How does a nanobody hold a patch of helices that is greasy in one spot and charged in the next? That is the problem posed by this surface of BamD, an outer membrane protein assembly factor from Cytophagales. Nonpolar and aromatic side chains sit among lysines, an arginine, acids and asparagines, so a binder needs nonpolar contact in some places and polar partners in others. Structures and outcomes alike are computed, not measured: they are predictions resting on how a model scores the interface.

Target, BamD: MMALFISSCSNFKKIEKNEDWRVKYEAALNYYNKKDYYRAAILFEQIRPIVRGLPEGEKVEFYLAYCQYNERTYLLASNQFRVL
Starting nanobody, the first parent: QVQLVESGGGLVQAGDSLRLSCAASGRTFSGYAMGWFRQALGKEREFVAVITYVFKNTYYTDSVKGRFTISRDNAKNTVYLQMNSLKPEDTAVYYCARLGPPVTSDDVRASDVDYWGQGTQVTVSS

Backbone model:
Amino acid sequence: MMALFISSCSNFKKIEKNEDWRVKYEAALNYYNKKDYYRAAILFEQIRPIVRGLPEGEKVEFYLAYCQYNERTYLLASNQFRVL
Amino acid sequence: QVQLVESGGGLVQAGDSLRLSCAASGRTFSGYAMGWFRQALGKEREFVAVITYVFKNTYYTDSVKGRFTISRDNAKNTVYLQMNSLKPEDTAVYYCARLGPPVTSDDVRASDVDYWGQGTQVTVSS
Repeated sequence: MMALFISSCSNFKKIEKNEDWRVKYEAALNYYNKKDYYRAAILFEQIRPIVRGLPEGEKVEFYLAYCQYNERTYLLASNQFRVL
Repeated sequence: QVQLVESGGGLVQAGDSLRLSCAASGRTFSGYAMGWFRQALGKEREFVAVITYVFKNTYYTDSVKGRFTISRDNAKNTVYLQMNSLKPEDTAVYYCARLGPPVTSDDVRASDVDYWGQGTQVTVSS
């Protein structure tokens, strides 16, 4: 017999509203490592203007480009199966 | 597969210190917050401490603040818990844990854990 539990430890909407770019960076990297490139990209885009000129700015650009590449590659592969 | 292997538990006296270690195998350490939970006899597992991956932000349950310090060595895939000024109330099985979701506060629950270690017993006698 299992009770339904609702976790509130992390919530993407709550993280999006967080004003600390470091919190967003940590979360974006977590999403990135789980291959959730959609959520990762949203957070990296939000912090991009904040980290411009910081060492993290170059890393954010790399991660964001890779997120966009992976989403494009997925869409291309998915489209190939649909054409049939 | 992820394996988390704790070490460093034991029997000590009140006021003593212990250092727990947790070694992670595989490629699951990078980009994840890591933490420690504990379970005393007859109680639920409770959050003790957590540390984030990049900036190593730390959060603690109130009862251990100022006494316990969590740290991590990302190159060695290892997490540590330095436990100072131990009290009999700290007696529990201590579990290393990998947190699935991002961690942003001390509101960390056992349901957030995606991998548990085997546990190590810490016993603090008065």

Residues are numbered sequentially along each chain, not by an antibody scheme. In the starting model, the nanobody's CDR2 does much of the work: Thr52, Tyr53, Val54 and Phe55 all engage target Glu26, and Phe55 also packs against target Trp21, Arg22 and Tyr25. CDR1 lies near target Asn33 and Lys34. CDR3 brings Pro102 to target Ile15, Ala27, Asn30 and Tyr31.

### R109M

Q: Arg109 lies in CDR3 and has no steady contact with the target. What happens if its positive charge is swapped for methionine's nonpolar chain?

A: The substitution is predicted to be neutral, and the parent stays. Met109 finds no steady contact either, so there is little at the interface for the swap to alter.

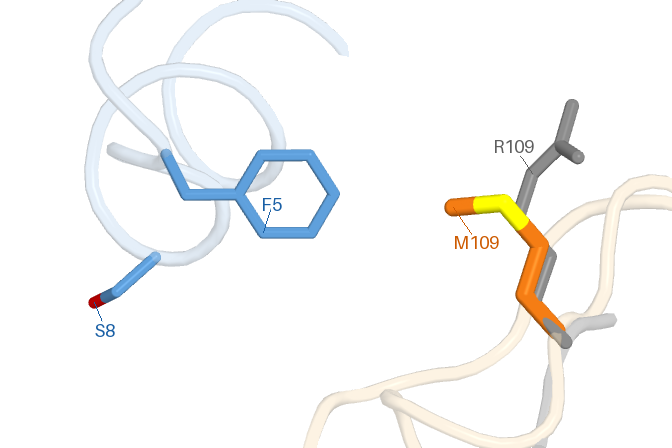
Close-up of R109M, with the old side chain in gray, the new one in orange and target residues Phe5 and Ser8 in blue. Throughout, dashed lines are the polar contacts of just the one model drawn; the text counts only contacts that most of the models share.

### T104I

Q: Thr104, also in CDR3, packs against target Val23. Does isoleucine, larger and fully nonpolar, suit this place?

A: This variant is predicted to be beneficial and becomes the parent. Ile104 keeps Val23 and adds target Ile15. The likely reason is simple: a bigger nonpolar side chain matches two nonpolar neighbors.

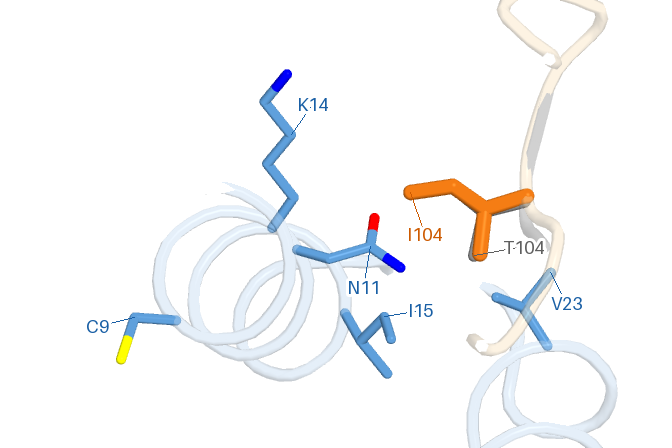
Close-up of T104I beside target residues Cys9, Asn11, Lys14, Ile15 and Val23.

### K56G

Q: Lys56 in CDR2 only grazes target Glu26. Opposite charges could attract, so does removing the whole side chain matter?

A: Predicted affinity is essentially unchanged, and the parent is kept. Gly56 still makes only a glancing contact with Glu26. The lysine's charge was probably contributing little here.

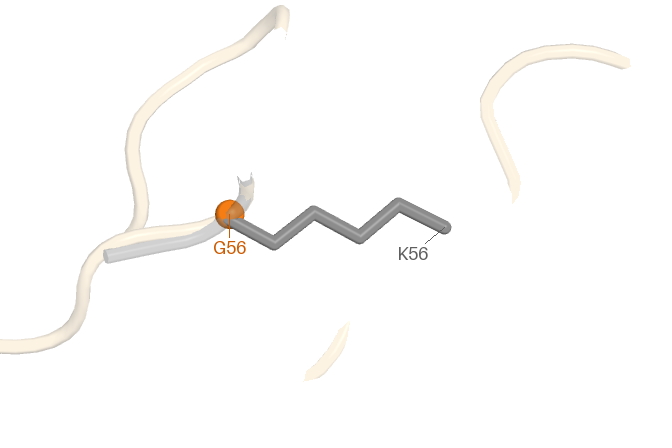
Close-up of K56G, where no target residue is close enough to be drawn.

### G100N

Q: Gly100 in CDR3 uses its backbone to hydrogen-bond with target Asn30 and Lys34. Can the position carry a polar side chain, asparagine?

A: It can, at no predicted gain: the variant is neutral and the parent remains. Asn100 keeps both backbone bonds, and Gly31 in CDR1 gains one to Asn30. That extra bond does not translate into a better prediction.

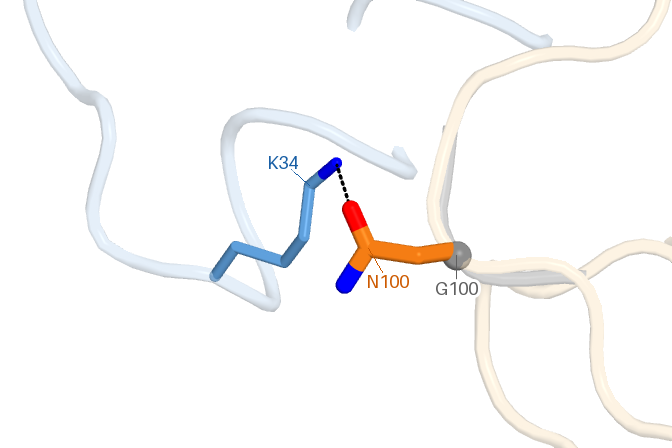
Close-up of G100N beside target residue Lys34.

### G31R

Q: Gly31 in CDR1 lightly touches target Leu29, Asn30 and Asn33. What does a long, charged arginine do in its place?

A: It is predicted to be deleterious, so the parent stands. Arg31 packs against Asn33, but the nanobody's Thr52 loses its packing on Glu26. Arginine's bulk may be hard to fit where glycine had no side chain at all.

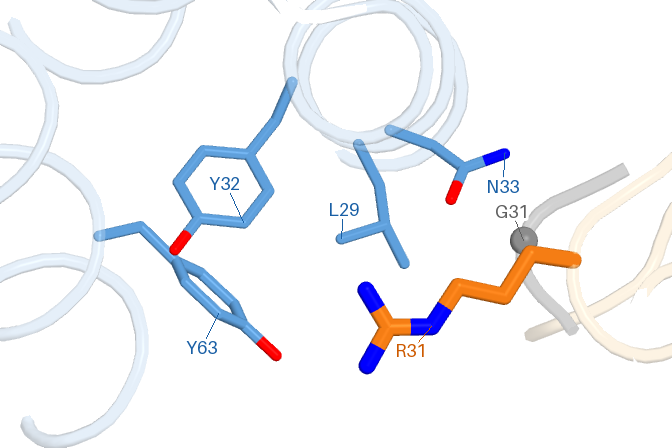
Close-up of G31R beside target residues Leu29, Tyr32, Asn33 and Tyr63.

### G100Y

Q: Back to Gly100, whose backbone bonds reach target Asn30 and Lys34. Does a large aromatic residue, tyrosine, add anything?

A: The prediction is again neutral, with no change of parent. Tyr100 keeps both backbone bonds and packs against Lys34, while Gly31 gains a backbone bond to Asn30. More contact, then, is not always a higher predicted affinity.

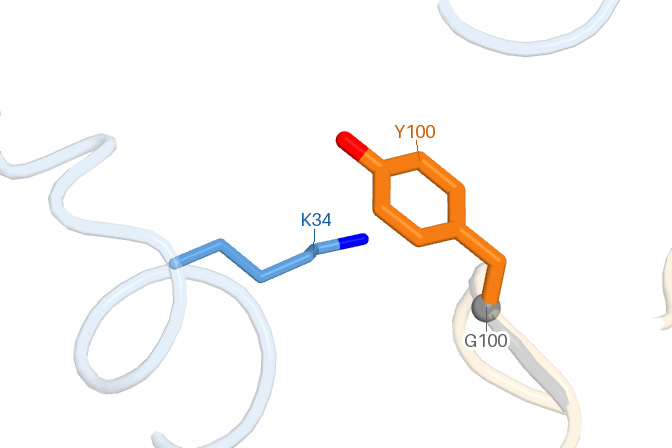
Close-up of G100Y beside target residue Lys34.

### G100L

Q: And leucine at the same position, where the parent's Gly100 holds Asn30 and Lys34 through its backbone?

A: Predicted affinity is lower, and the parent is retained. Leu100 keeps both backbone bonds, so the listed contacts do not explain the loss. One possibility is that a purely nonpolar side chain is unwelcome near charged Lys34, where asparagine and tyrosine each bring a polar group.

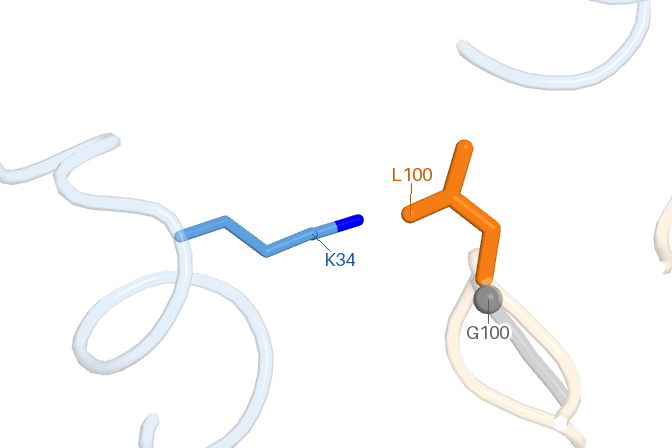
Close-up of G100L beside target residue Lys34.

### D112E

Q: Asp112 in CDR3 has no steady contact with the target. Does glutamate, with the same charge on a longer chain, reach something new?

A: It does not, and the substitution is predicted to be neutral; the parent carries on. Glu112 also lacks a steady contact, and the charge is unchanged.

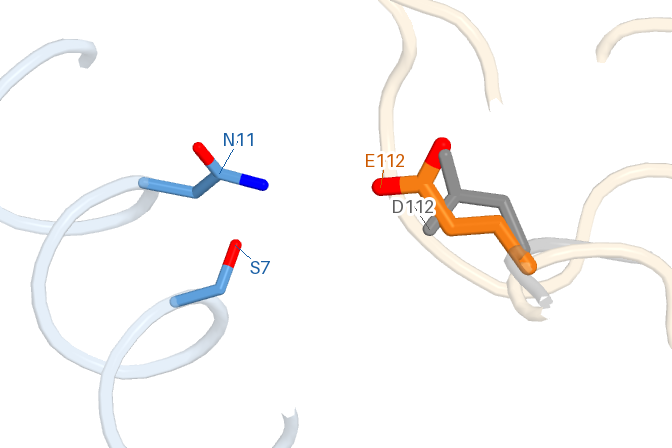
Close-up of D112E beside target residues Ser7 and Asn11.

### F55Y

Q: Phe55 in CDR2 packs against target Trp21, Arg22, Tyr25, Glu26 and Glu56, and its backbone bonds to Glu26. Tyrosine adds just one hydroxyl. Is that a small change?

A: Not in the model: the variant is predicted to be deleterious, and the parent holds. The nanobody settles in a different pose, with Tyr55 packing on Glu26, Ala27 and Asn30 while keeping its backbone bond to Glu26. The added polarity may suit the old aromatic setting poorly, though the shifted pose makes a side-by-side reading uncertain.

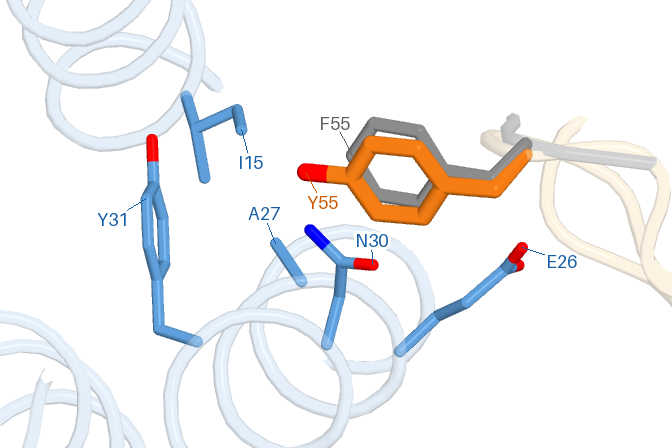
Close-up of F55Y, with the old binder laid onto the new pose, beside target residues Ile15, Glu26, Ala27, Asn30 and Tyr31.

### Y53R

Q: Tyr53 in CDR2 packs against target Leu29 and bonds to Glu26 through its backbone. Could arginine do better by offering a positive charge to that acid?

A: Predicted affinity is lower, so the parent is unchanged. Arg53 merely brushes Glu26; the backbone bond and the Leu29 packing both disappear. Opposite charge alone does not appear to make up for them.

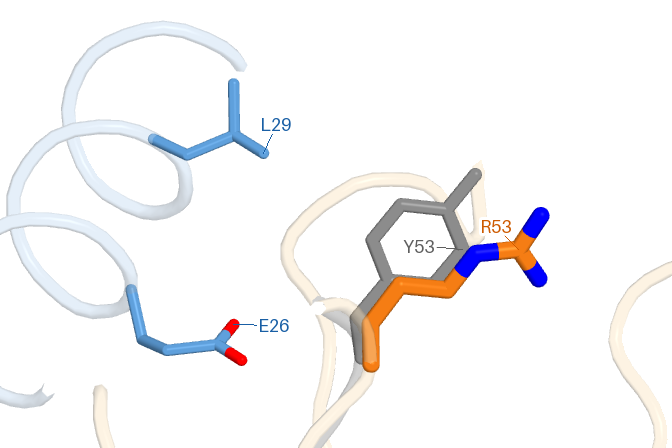
Close-up of Y53R beside target residues Glu26 and Leu29.

### S111A

Q: Ser111 in CDR3 makes no steady contact with the target. Does trimming its hydroxyl to give alanine matter?

A: The effect is predicted to be neutral, and the parent stays in place. Ala111 makes no steady contact either, as one might expect of a small change away from the target.

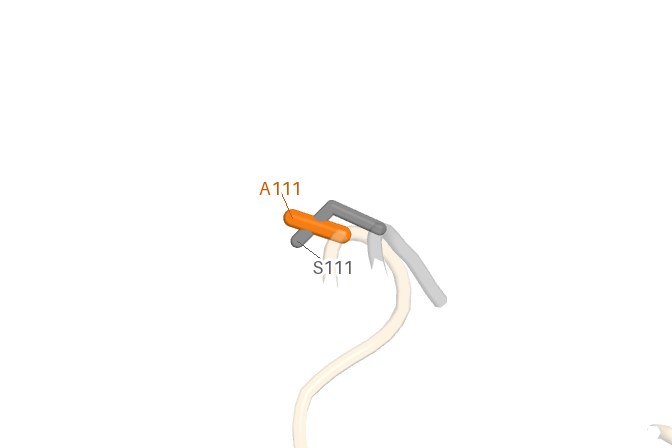
Close-up of S111A, where no target residue is close enough to be drawn.

### Y32F

Q: Tyr32 in CDR1 packs against target Asn33 in the current parent. What if it loses its hydroxyl and becomes phenylalanine?

A: The substitution is predicted to be beneficial, and this variant is the new parent, now carrying T104I and Y32F. Phe32 packs against Lys34, and Gly31 gains a backbone bond to Asn30, although Thr52 loses its packing on Glu26. The hydroxyl seems dispensable here, while the aromatic ring still finds a partner.

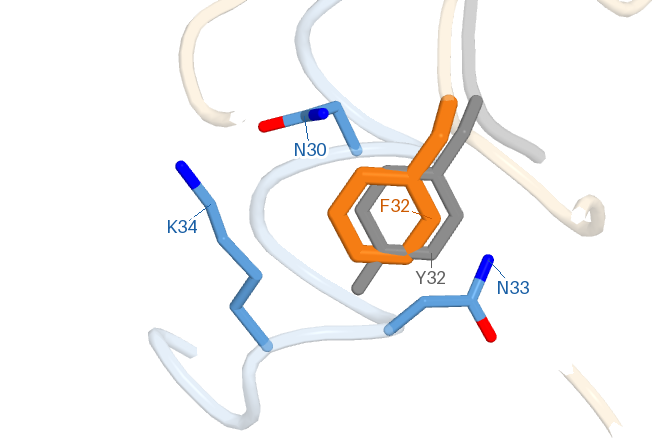
Close-up of Y32F beside target residues Asn30, Asn33 and Lys34.

### G31P

Q: Gly31 now holds target Asn30 through its backbone. Can rigid proline replace flexible glycine?

A: The model predicts a deleterious effect, and the parent is kept. Pro31 packs against Leu29 and Asn33, and Ile104 gains packing on Lys14. Yet the bond from position 31 is lost, as are Ser30's backbone bond to Asn33 and Tyr53's packing on Leu29. Proline's stiff ring probably disturbs this loop.

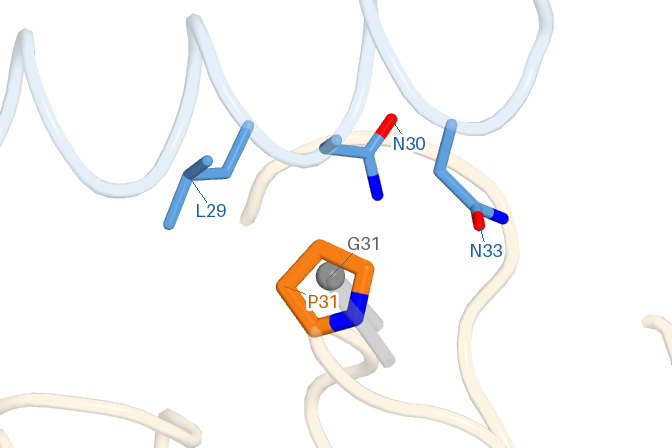
Close-up of G31P beside target residues Leu29, Asn30 and Asn33.

### Y53T

Q: Tyr53 still pairs Leu29 packing with a backbone bond to Glu26. Is a small polar threonine enough?

A: It is predicted to be deleterious, leaving the parent as it was. Thr53 only skims Glu26, and the backbone bonds from Ser30 to Asn33 and from Gly31 to Asn30 vanish too. Threonine is probably too small to replace tyrosine's packing on Leu29.

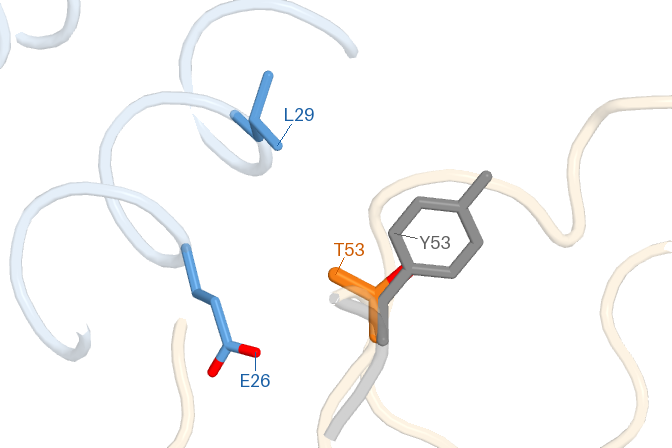
Close-up of Y53T beside target residues Glu26 and Leu29.

### Y53W

Q: If size matters at Tyr53, which packs on Leu29 and bonds to Glu26, would the larger aromatic tryptophan serve?

A: Predicted affinity is lower here as well, and the parent survives. Trp53 keeps the backbone bond to Glu26 but not the packing on Leu29. An aromatic ring alone is evidently not enough; tryptophan's greater size may fit less well.

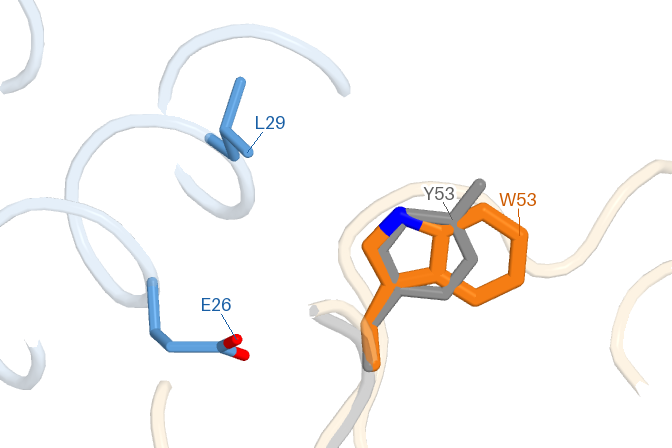
Close-up of Y53W beside target residues Glu26 and Leu29.

### P101V

Q: Pro101 in CDR3 lightly touches target Asn11, Asn30 and Lys34. Can valine, nonpolar but without the ring, stand in?

A: The variant is predicted to be deleterious, and the parent remains. Asp114 gains a salt bridge with Lys34 and Thr52 packs on Glu26, but Arg98 brings a like charge close to Lys34. Gly100 loses both backbone bonds, and Gly31 loses its own to Asn30. Without proline's rigidity, the loop may no longer hold its shape.

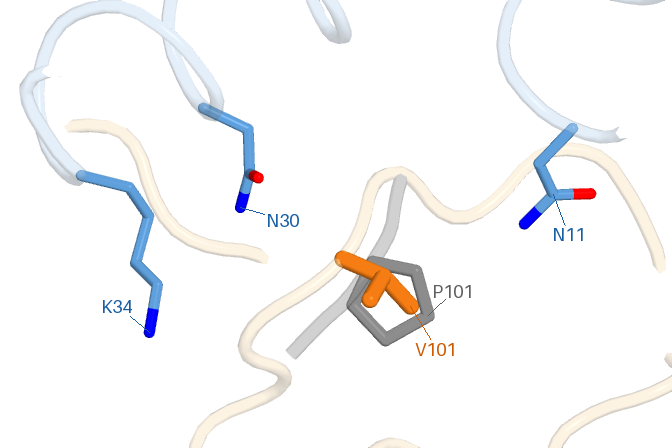
Close-up of P101V beside target residues Asn11, Asn30 and Lys34.

### S30W

Q: Ser30 in CDR1 hydrogen-bonds to target Asn33 through its backbone. Would tryptophan's broad surface improve the contact?

A: The prediction is deleterious, with no change of parent. Trp30 packs against Asn33, but the backbone bond there is gone, and so is Gly31's bond to Asn30. A large nonpolar side chain seems a poor trade beside a polar asparagine.

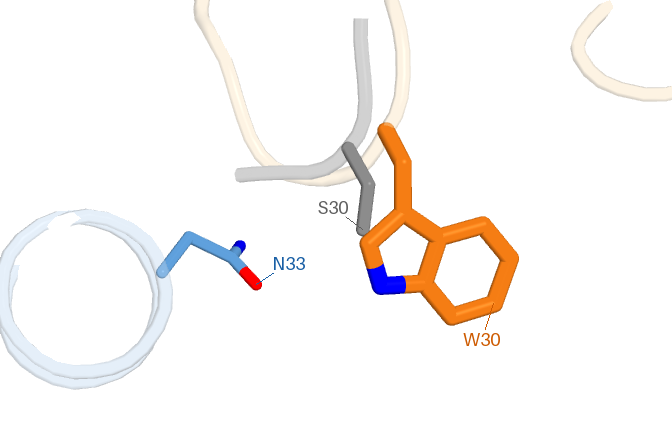
Close-up of S30W beside target residue Asn33.

### N57Y

Q: Asn57 in CDR2 has no steady contact with the target. Can tyrosine, larger and aromatic but with a hydroxyl, reach across?

A: It can: the substitution is predicted to be beneficial, and the variant becomes the parent. Tyr57 hydrogen-bonds to Asp20 and packs against Asp20, Arg22 and Val23, while Thr52 regains packing on Glu26. Tyrosine probably suits this mixed spot because it offers both a ring and a polar group.

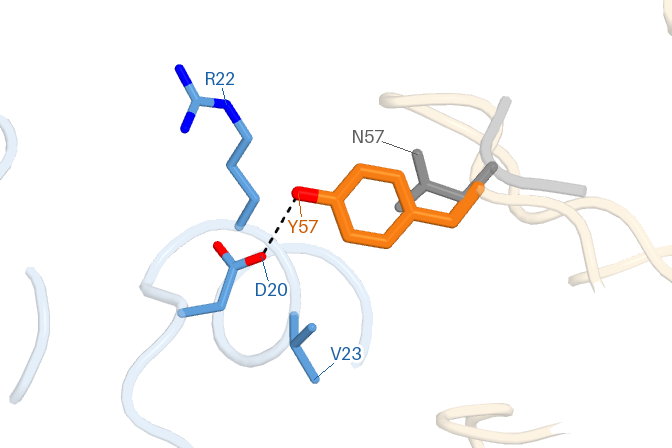
Close-up of N57Y beside target residues Asp20, Arg22 and Val23.

### What the target asks for

The best design overall is this last parent, which combines T104I + Y32F + N57Y. Its predicted affinity is far higher than the starting design's, and its modelled interface is confident.

Final nanobody: QVQLVESGGGLVQAGDSLRLSCAASGRTFSGFAMGWFRQALGKEREFVAVITYVFKYTYYTDSVKGRFTISRDNAKNTVYLQMNSLKPEDTAVYYCARLGPPVISDDVRASDVDYWGQGTQVTVSS

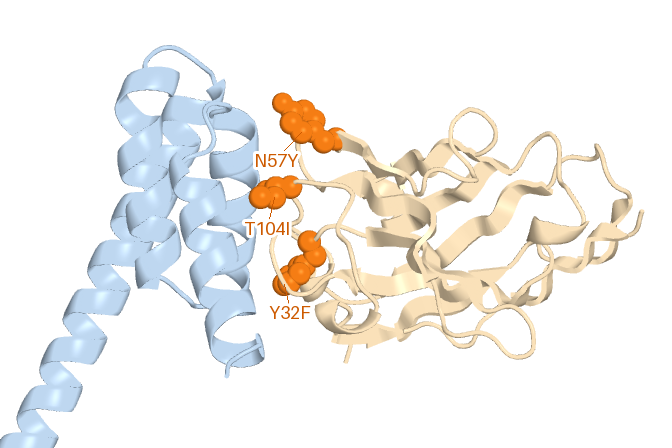
The whole final complex, with the target in pale blue, the binder in pale orange and the side chains that differ from the start as orange spheres.

What do the predictions favor? In CDR2, keep Phe55 against Trp21, Arg22 and Tyr25, and keep Tyr53 against Leu29: arginine, threonine and tryptophan all lose that packing. At 57, a side chain both aromatic and polar suits Asp20, Arg22 and Val23. In CDR3, a nonpolar residue at 104 suits Ile15 and Val23, and Pro101 is best left alone. Position 100 tolerates asparagine or tyrosine but not leucine, for reasons the contacts leave open.

In CDR1, phenylalanine at 32 is favored near Asn33 and Lys34. Avoid arginine or proline at 31 and tryptophan at 30, where small residues let the backbone meet Asn30 and Asn33. Changes at 56, 109, 111 and 112 are predicted to matter little. The broader lesson is to fill gaps beside matching chemistry without disturbing backbone bonds already in place. Whether any of these designs truly binds remains unknown.